The target was the Stage 0 sporulation protein A homolog from Bacillota.

Target sequence: MKGKILVCDDEKEILEILELYLEKEGYEIIKAKDGLDGIEKIKENTDIDLAILDIMMPRADGYKVVKEIRKLYTMPIIMLSAKNQDADKILGLDLGADDYISKPFNPLEVVARVNAQIRRSNSLISDEEKEQVISIGDIKLDSYNVQVVVRDEEIELTSIEYGILKYLMQNSGRILTKNQIFEAVWNEQFLSGDNTIMVHISRLREKIEEDSRNPVYLKTVRGLGYKFEKKVK

Starting minibinder sequence: SRMILRDARLILRQLRRLNAQGGVDFSELIRRTDALRREAEDQARRSGRISGRLRAASDEIYDEVAAAVLAEVERRRAQ

Predicted starting complex, target first:
Amino acid sequence: MKGKILVCDDEKEILEILELYLEKEGYEIIKAKDGLDGIEKIKENTDIDLAILDIMMPRADGYKVVKEIRKLYTMPIIMLSAKNQDADKILGLDLGADDYISKPFNPLEVVARVNAQIRRSNSLISDEEKEQVISIGDIKLDSYNVQVVVRDEEIELTSIEYGILKYLMQNSGRILTKNQIFEAVWNEQFLSGDNTIMVHISRLREKIEEDSRNPVYLKTVRGLGYKFEKKVK
Amino acid sequence: SRMILRDARLILRQLRRLNAQGGVDFSELIRRTDALRREAEDQARRSGRISGRLRAASDEIYDEVAAAVLAEVERRRAQ
């Protein structure tokens, strides 16, 4: 068994299609027909490895389910979002969701994202030893020495740039909102409308990317935030 | 072989349910999926196995059906 996945959606056809495709991949599926059912399933099952949540559901919406999951668990959460609902995606990510998929979706895309999230989650849990060096592609971050090496050349980052890079690399593959990045690095509450993070992201790209106009590591996810890709050379 | 037959039956039930509700006509996809189910049953009865070619054909039909069903569900929700 590759893992146990909660699928929470009030559309019977969506539940059935996702079950069909995910079971072919070796996953066990727990279906929930609305948000309250999803919360009950989360409480009844302590071994859920990933949740797929629709936003708009009766009795409790997807946001409430995300909040309830995050009270108890850290498993990956993928939101299903309607087209043209960017504010809903941002709110879900701020509450702790890890990714989103726009409706209508291709079931094979869902499978690919589930596989990626499960693989990433297992990687983060694998070692008891504190990891002092994070290496992704050409970038090495040594948190013990506070040193960053890109393509075998040590680079100098401001303390804010270093903090952002470290947070992004520690959460590689996960979409992080401006709010999440700000609060992790500044240890302060994010104020709406602050574009300071955008400036630091631009400066960081200039230092780590071969071509800052075509980033391969530090991606913008339009309307949502930023993601650090795991690309292996 | 049991997986293909179970999946075909689930898909047929889904298509027939949506078709009965009106909107987009699923009669052609129902006919094609039912034909695949009947051929899979015949192969399983004759040899106890489903050929690799029929498995590939089933994957193609299932992908096509999933796309059509998900599009119809989204269309109905938007109304």

All structures and effects on binding were computed by a predictive model rather than measured.

The first trial made Asp7Met in helix 1 of the binder, where the aspartate lay against target Leu20. Predicted binding was essentially unchanged. Methionine reached target Tyr21 as well as Leu20, but binder Ile11 left Leu20 and binder Arg17 lost its salt bridge to target Glu16, so gains and losses may have cancelled. The starting design remained the template, the best design so far.

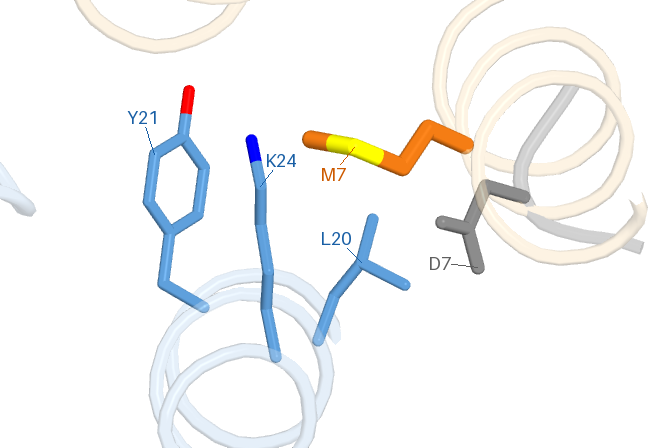
Asp7Met, with the old side chain in gray, the new one in orange, and target Leu20, Tyr21 and Lys24 in blue. The close-ups each come from a single predicted structure, whose polar contacts are dashed; only those that persist from model to model count as bonds in the text.

Gln14Leu replaced a helix 1 glutamine that touched target Glu13 and Ile17 and hydrogen-bonded to Glu16 and the Glu13 backbone. The variant was predicted to bind better and became the template. Leucine gave up the hydrogen bonds but packed against all three residues, suggesting that Ile17 and the aliphatic stems of the glutamates offered a nonpolar surface.

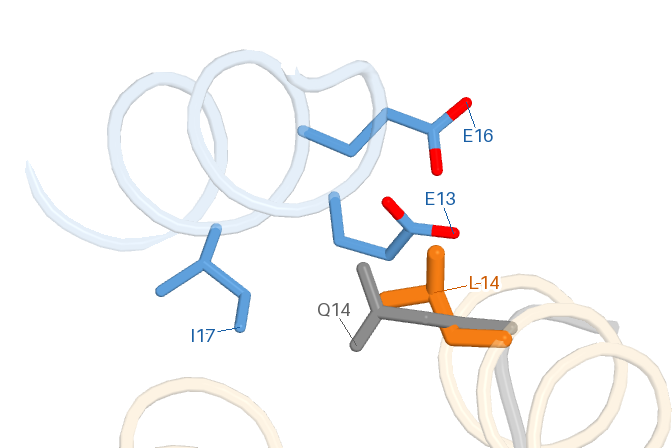
Gln14Leu beside target Glu13, Glu16 and Ile17.

One helical turn along, Arg17Val removed an arginine that formed salt bridges with target Glu13 and Glu16 while lying near the like-charged Lys12. It was strongly disfavored by the calculation and was dropped. No reliable binding mode emerged, probably because a short, neutral side chain could not replace those charge pairs.

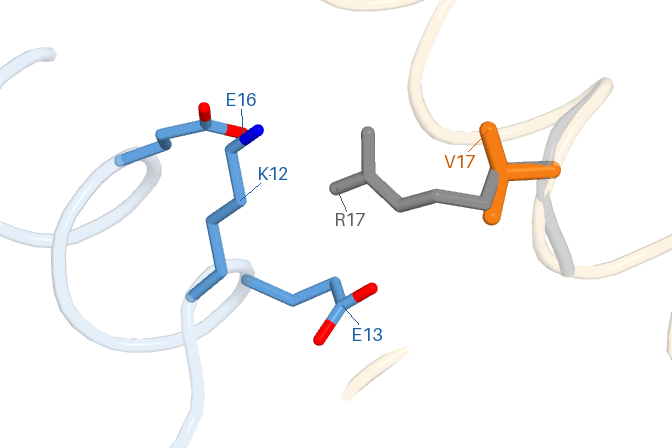
Arg17Val superposed on the template pose, near target Lys12, Glu13 and Glu16.

In helix 3, Tyr62Met altered a residue whose backbone hydrogen-bonded to target Tyr21. Computed binding went up, and the substitution was kept. Methionine preserved that bond and added packing against target Leu20, Tyr21 and Lys24, a surface its flexible chain may have fitted better than a rigid ring.

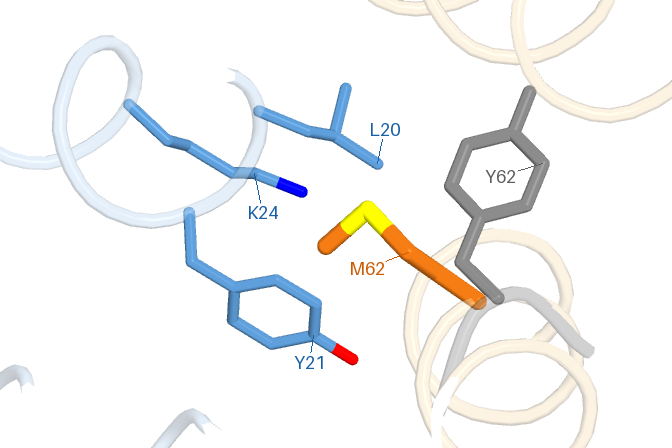
Tyr62Met with target Leu20, Tyr21 and Lys24.

The next trial was Arg17Tyr+Arg77Met. Binder Arg17 paired with target Glu13 and Glu16, while Arg77, late in helix 3, paired with target Asp10 and Glu11 and hydrogen-bonded to the Met56 backbone. Predicted binding was greatly reduced, and the template stood. The binder could not be placed with confidence, plausibly through loss of charge complementarity, although the two effects could not be separated.

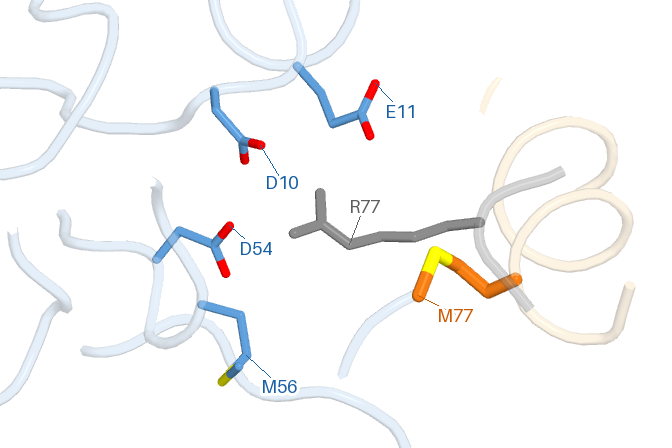
Arg77Met superposed on the template pose, near target Asp10, Glu11, Asp54 and Met56.

Asp59His+Leu70Ala changed two helix 3 residues: Asp59 formed a salt bridge with target Lys24, and Leu70 sat among target Ile14, Ile17, Phe105 and Pro107. The pair was computed to be highly unfavorable and was discarded. Its pose was uncertain, and either the lost charge or an underfilled hydrophobic patch could have been responsible.

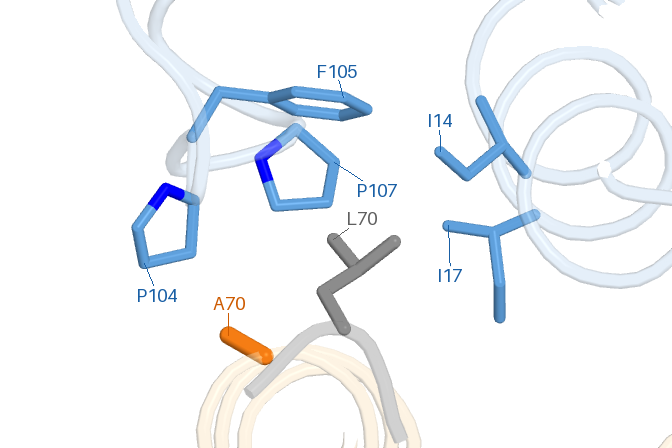
Leu70Ala superposed on the template pose, near target Ile14, Ile17, Phe105 and Pro107.

Arg17Gln put a neutral amide in place of the arginine that leaned on target Lys12 and bridged Glu13 and Glu16. Computed binding went down sharply, so arginine stayed. Glutamine only grazed Lys12 and formed neither bridge. Together with the valine result, this suggested a need for positive charge and reach that polarity alone did not meet.

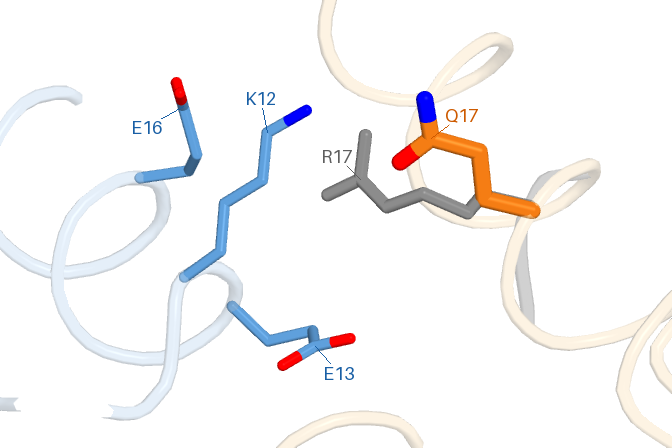
Arg17Gln with target Lys12, Glu13 and Glu16.

Asp7Met+Ser58Phe revisited the aspartate on target Leu20 and also replaced a helix 3 serine with no persistent target contact. The calculation favored the pair, which entered the template. The pose shifted: Met7 lay on target Leu20 and Lys24, binder Leu10 met target Glu16 and Glu19, and binder Arg6 paired with Glu19, although binder Arg77 lost target Asp10. Phe58 made no lasting contact. Since Asp7Met alone had been neutral on an earlier template, the gain may have depended indirectly on Phe58 or on the substitutions adopted since.

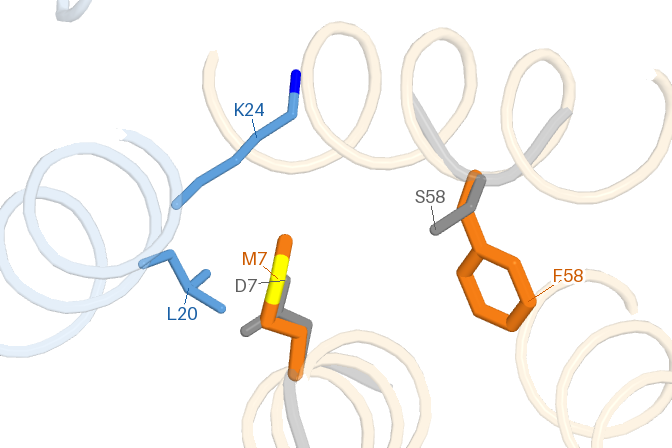
Asp7Met+Ser58Phe near target Leu20 and Lys24, with the old binder superposed on the new pose.

Leu10Ile+Leu14Asn+Arg49Ile+Arg55Lys followed. Binder Leu10 touched target Glu16 and Glu19, and Leu14 covered target Glu13, Glu16 and Ile17. Binder Arg49, in a loop, brushed target Leu191, and Arg55 in helix 3 paired with target Glu188. The variant was predicted to bind far worse and was not retained. No dependable pose was found. A small, polar asparagine may have undone the packing at position 14, but no substitution was isolated.

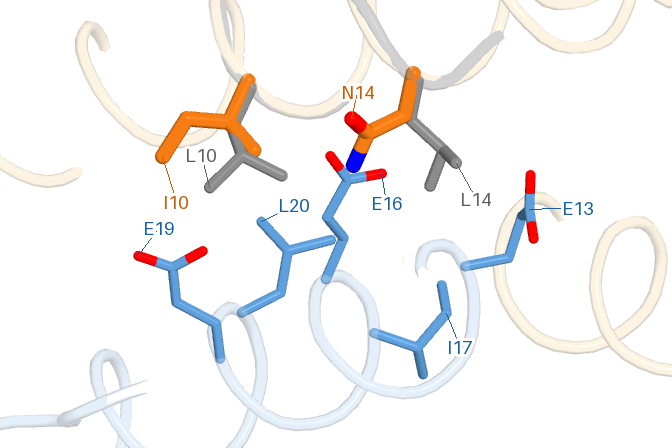
Leu10Ile+Leu14Asn superposed on the template pose, near target Glu13, Glu16, Ile17 and Glu19.

Met7Tyr+Val73Thr exchanged the methionine on target Leu20 and Lys24 and a helix 3 valine on target Glu13 and Ile14. Predicted binding was reduced, leaving the template as it was. Tyrosine kept its neighbors and added target Glu23 and a hydrogen bond to the Lys24 backbone, but threonine lost Ile14 and binder Leu10 left target Glu19. The lost packing may have outweighed the additions.

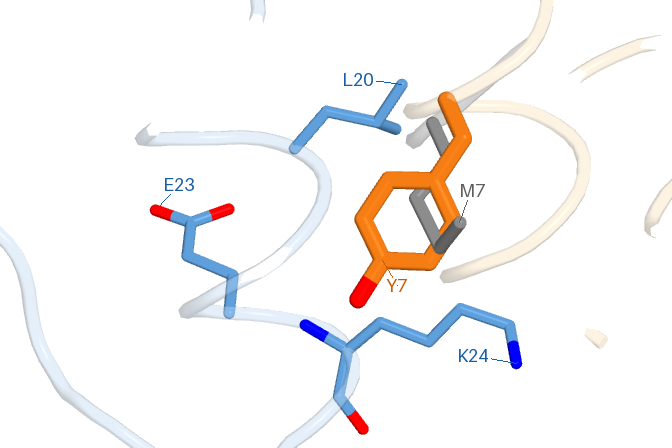
Met7Tyr with target Leu20, Glu23 and Lys24.

Ala44Ile enlarged a helix 2 residue that had no stable contact with the target. The calculation showed little difference, and the template kept alanine. Isoleucine likewise stayed off the interface, which probably explained the result.

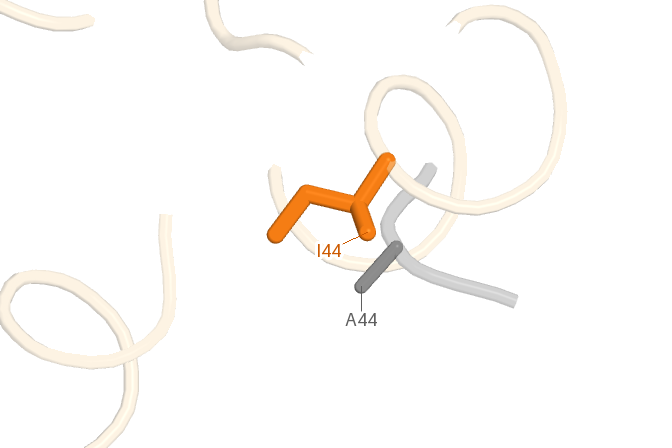
Ala44Ile, with no target residue close enough to be drawn.

In Leu5Phe+Leu10Lys+Ala44Ile+Arg55Tyr, binder Leu5 and Ala44 lacked steady contacts, Leu10 rested on target Glu16 and Glu19, and Arg55 bridged to target Glu188. Predicted binding was improved, and all four were carried forward. Lys10 packed against target Leu20 and formed salt bridges with Glu19 and Glu23, which binder Arg6 relinquished. The other new residues made no consistent target contact. Lysine's fit to this acidic stretch was the most direct explanation, though it was never tested alone.

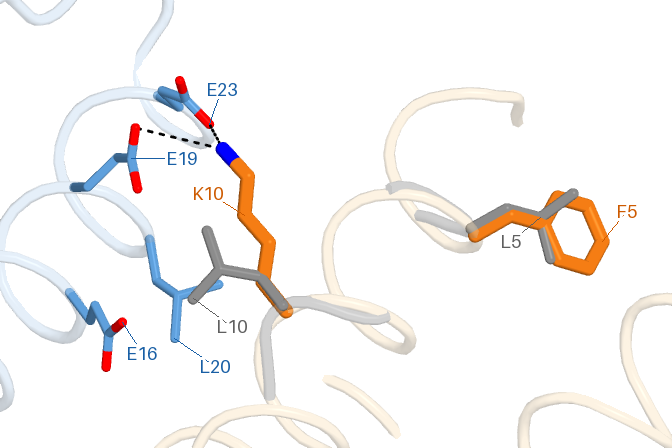
Leu5Phe+Leu10Lys with target Glu16, Glu19, Leu20 and Glu23.

Near the start of helix 1, Met3Gln replaced a methionine lying against target Lys24. Computed binding stayed about level, and methionine was retained. Glutamine instead hydrogen-bonded to the backbone of target Glu23, apparently an even trade.

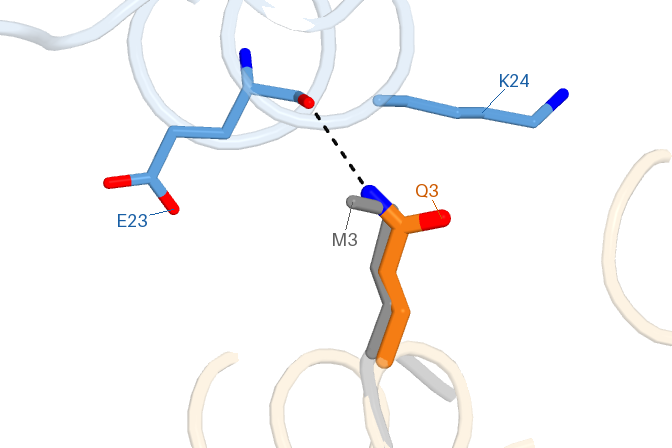
Met3Gln beside target Glu23 and Lys24.

Arg17Met+Ala66Val altered the arginine bridging target Glu13 and Glu16 and a helix 3 alanine set against target Ile17 and Tyr21. The pair was heavily disfavored by the calculation and was set aside. Methionine touched target Lys12 and Glu13 without salt bridges. Valine traded Ile17 for target Pro107, and binder Met62 and Asp63 lost their hydrogen bonds to Tyr21, while new contacts appeared at target Leu191, Asp194 and Thr196. Lost charge fitted the other position 17 variants, but crowding by valine may have contributed.

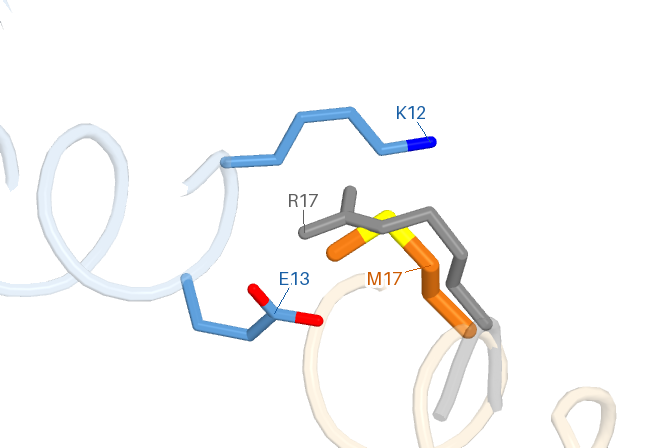
Arg17Met near target Lys12 and Glu13, with the old binder superposed on the new pose.

Leu14Lys introduced a charge where leucine packed against target Glu13, Glu16 and Ile17. The variant was predicted to bind much worse, and leucine was kept. Lysine formed salt bridges with both glutamates and still touched Ile17, so the contacts did not readily explain the loss. The cost of partly burying a charge, or competition with binder Arg17 for the same glutamates, may have been the cause.

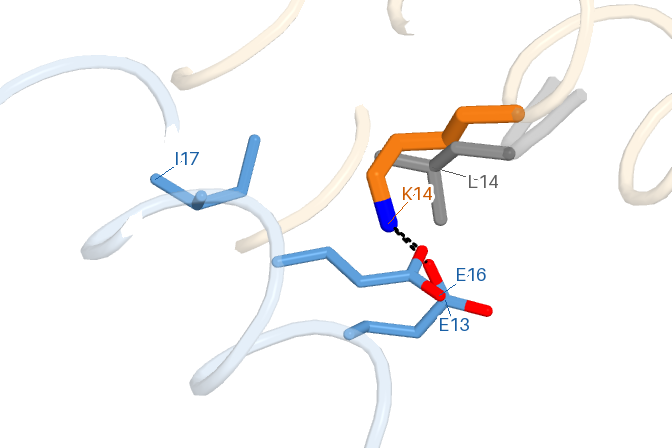
Leu14Lys with target Glu13, Glu16 and Ile17.

The best design overall carried Leu5Phe+Asp7Met+Leu10Lys+Gln14Leu+Ala44Ile+Arg55Tyr+Ser58Phe+Tyr62Met. It was predicted to bind far better than the starting design, with a confidently modelled interface.

Final sequence: SRMIFRMARKILRLLRRLNAQGGVDFSELIRRTDALRREAEDQIRRSGRISGRLYAAFDEIMDEVAAAVLAEVERRRAQ

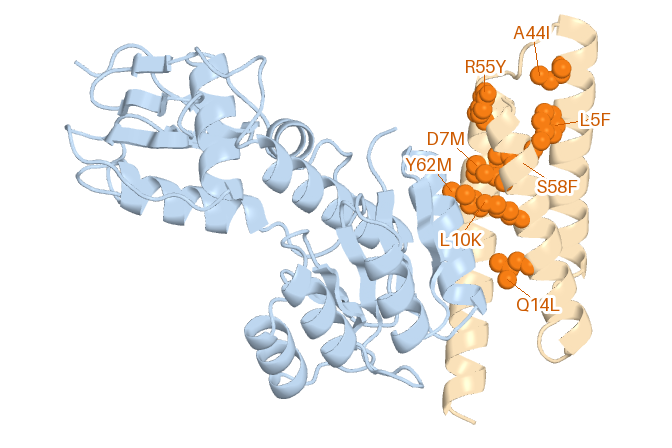
The final complex, with the target in pale blue, the binder in pale orange and the substituted side chains as orange spheres.

The predictions favored a binder whose helices 1 and 3 covered target Ile17, Leu20 and Tyr21 with nonpolar side chains and met the flanking glutamates with long, positive ones. Single substitutions gave the clearest support to leucine at binder position 14, methionine at 62 and arginine at 17, opposite target Glu13 and Glu16. Binder Met7 and Lys10 were favored only within combinations. Similarly, the case for keeping acidic Asp59, small Ala66, hydrophobic Leu70 and Val73, and basic Arg77 in the binder rested on disfavored pairs.

The changes to avoid, by these predictions, were a neutral residue at position 17, a polar or charged one at 14 and, less certainly, smaller or more polar side chains at 70 and 73. Nearby acidic residues were not reason enough to add a positive charge: at position 14, the calculation preferred nonpolar packing to both hydrogen bonds and salt bridges.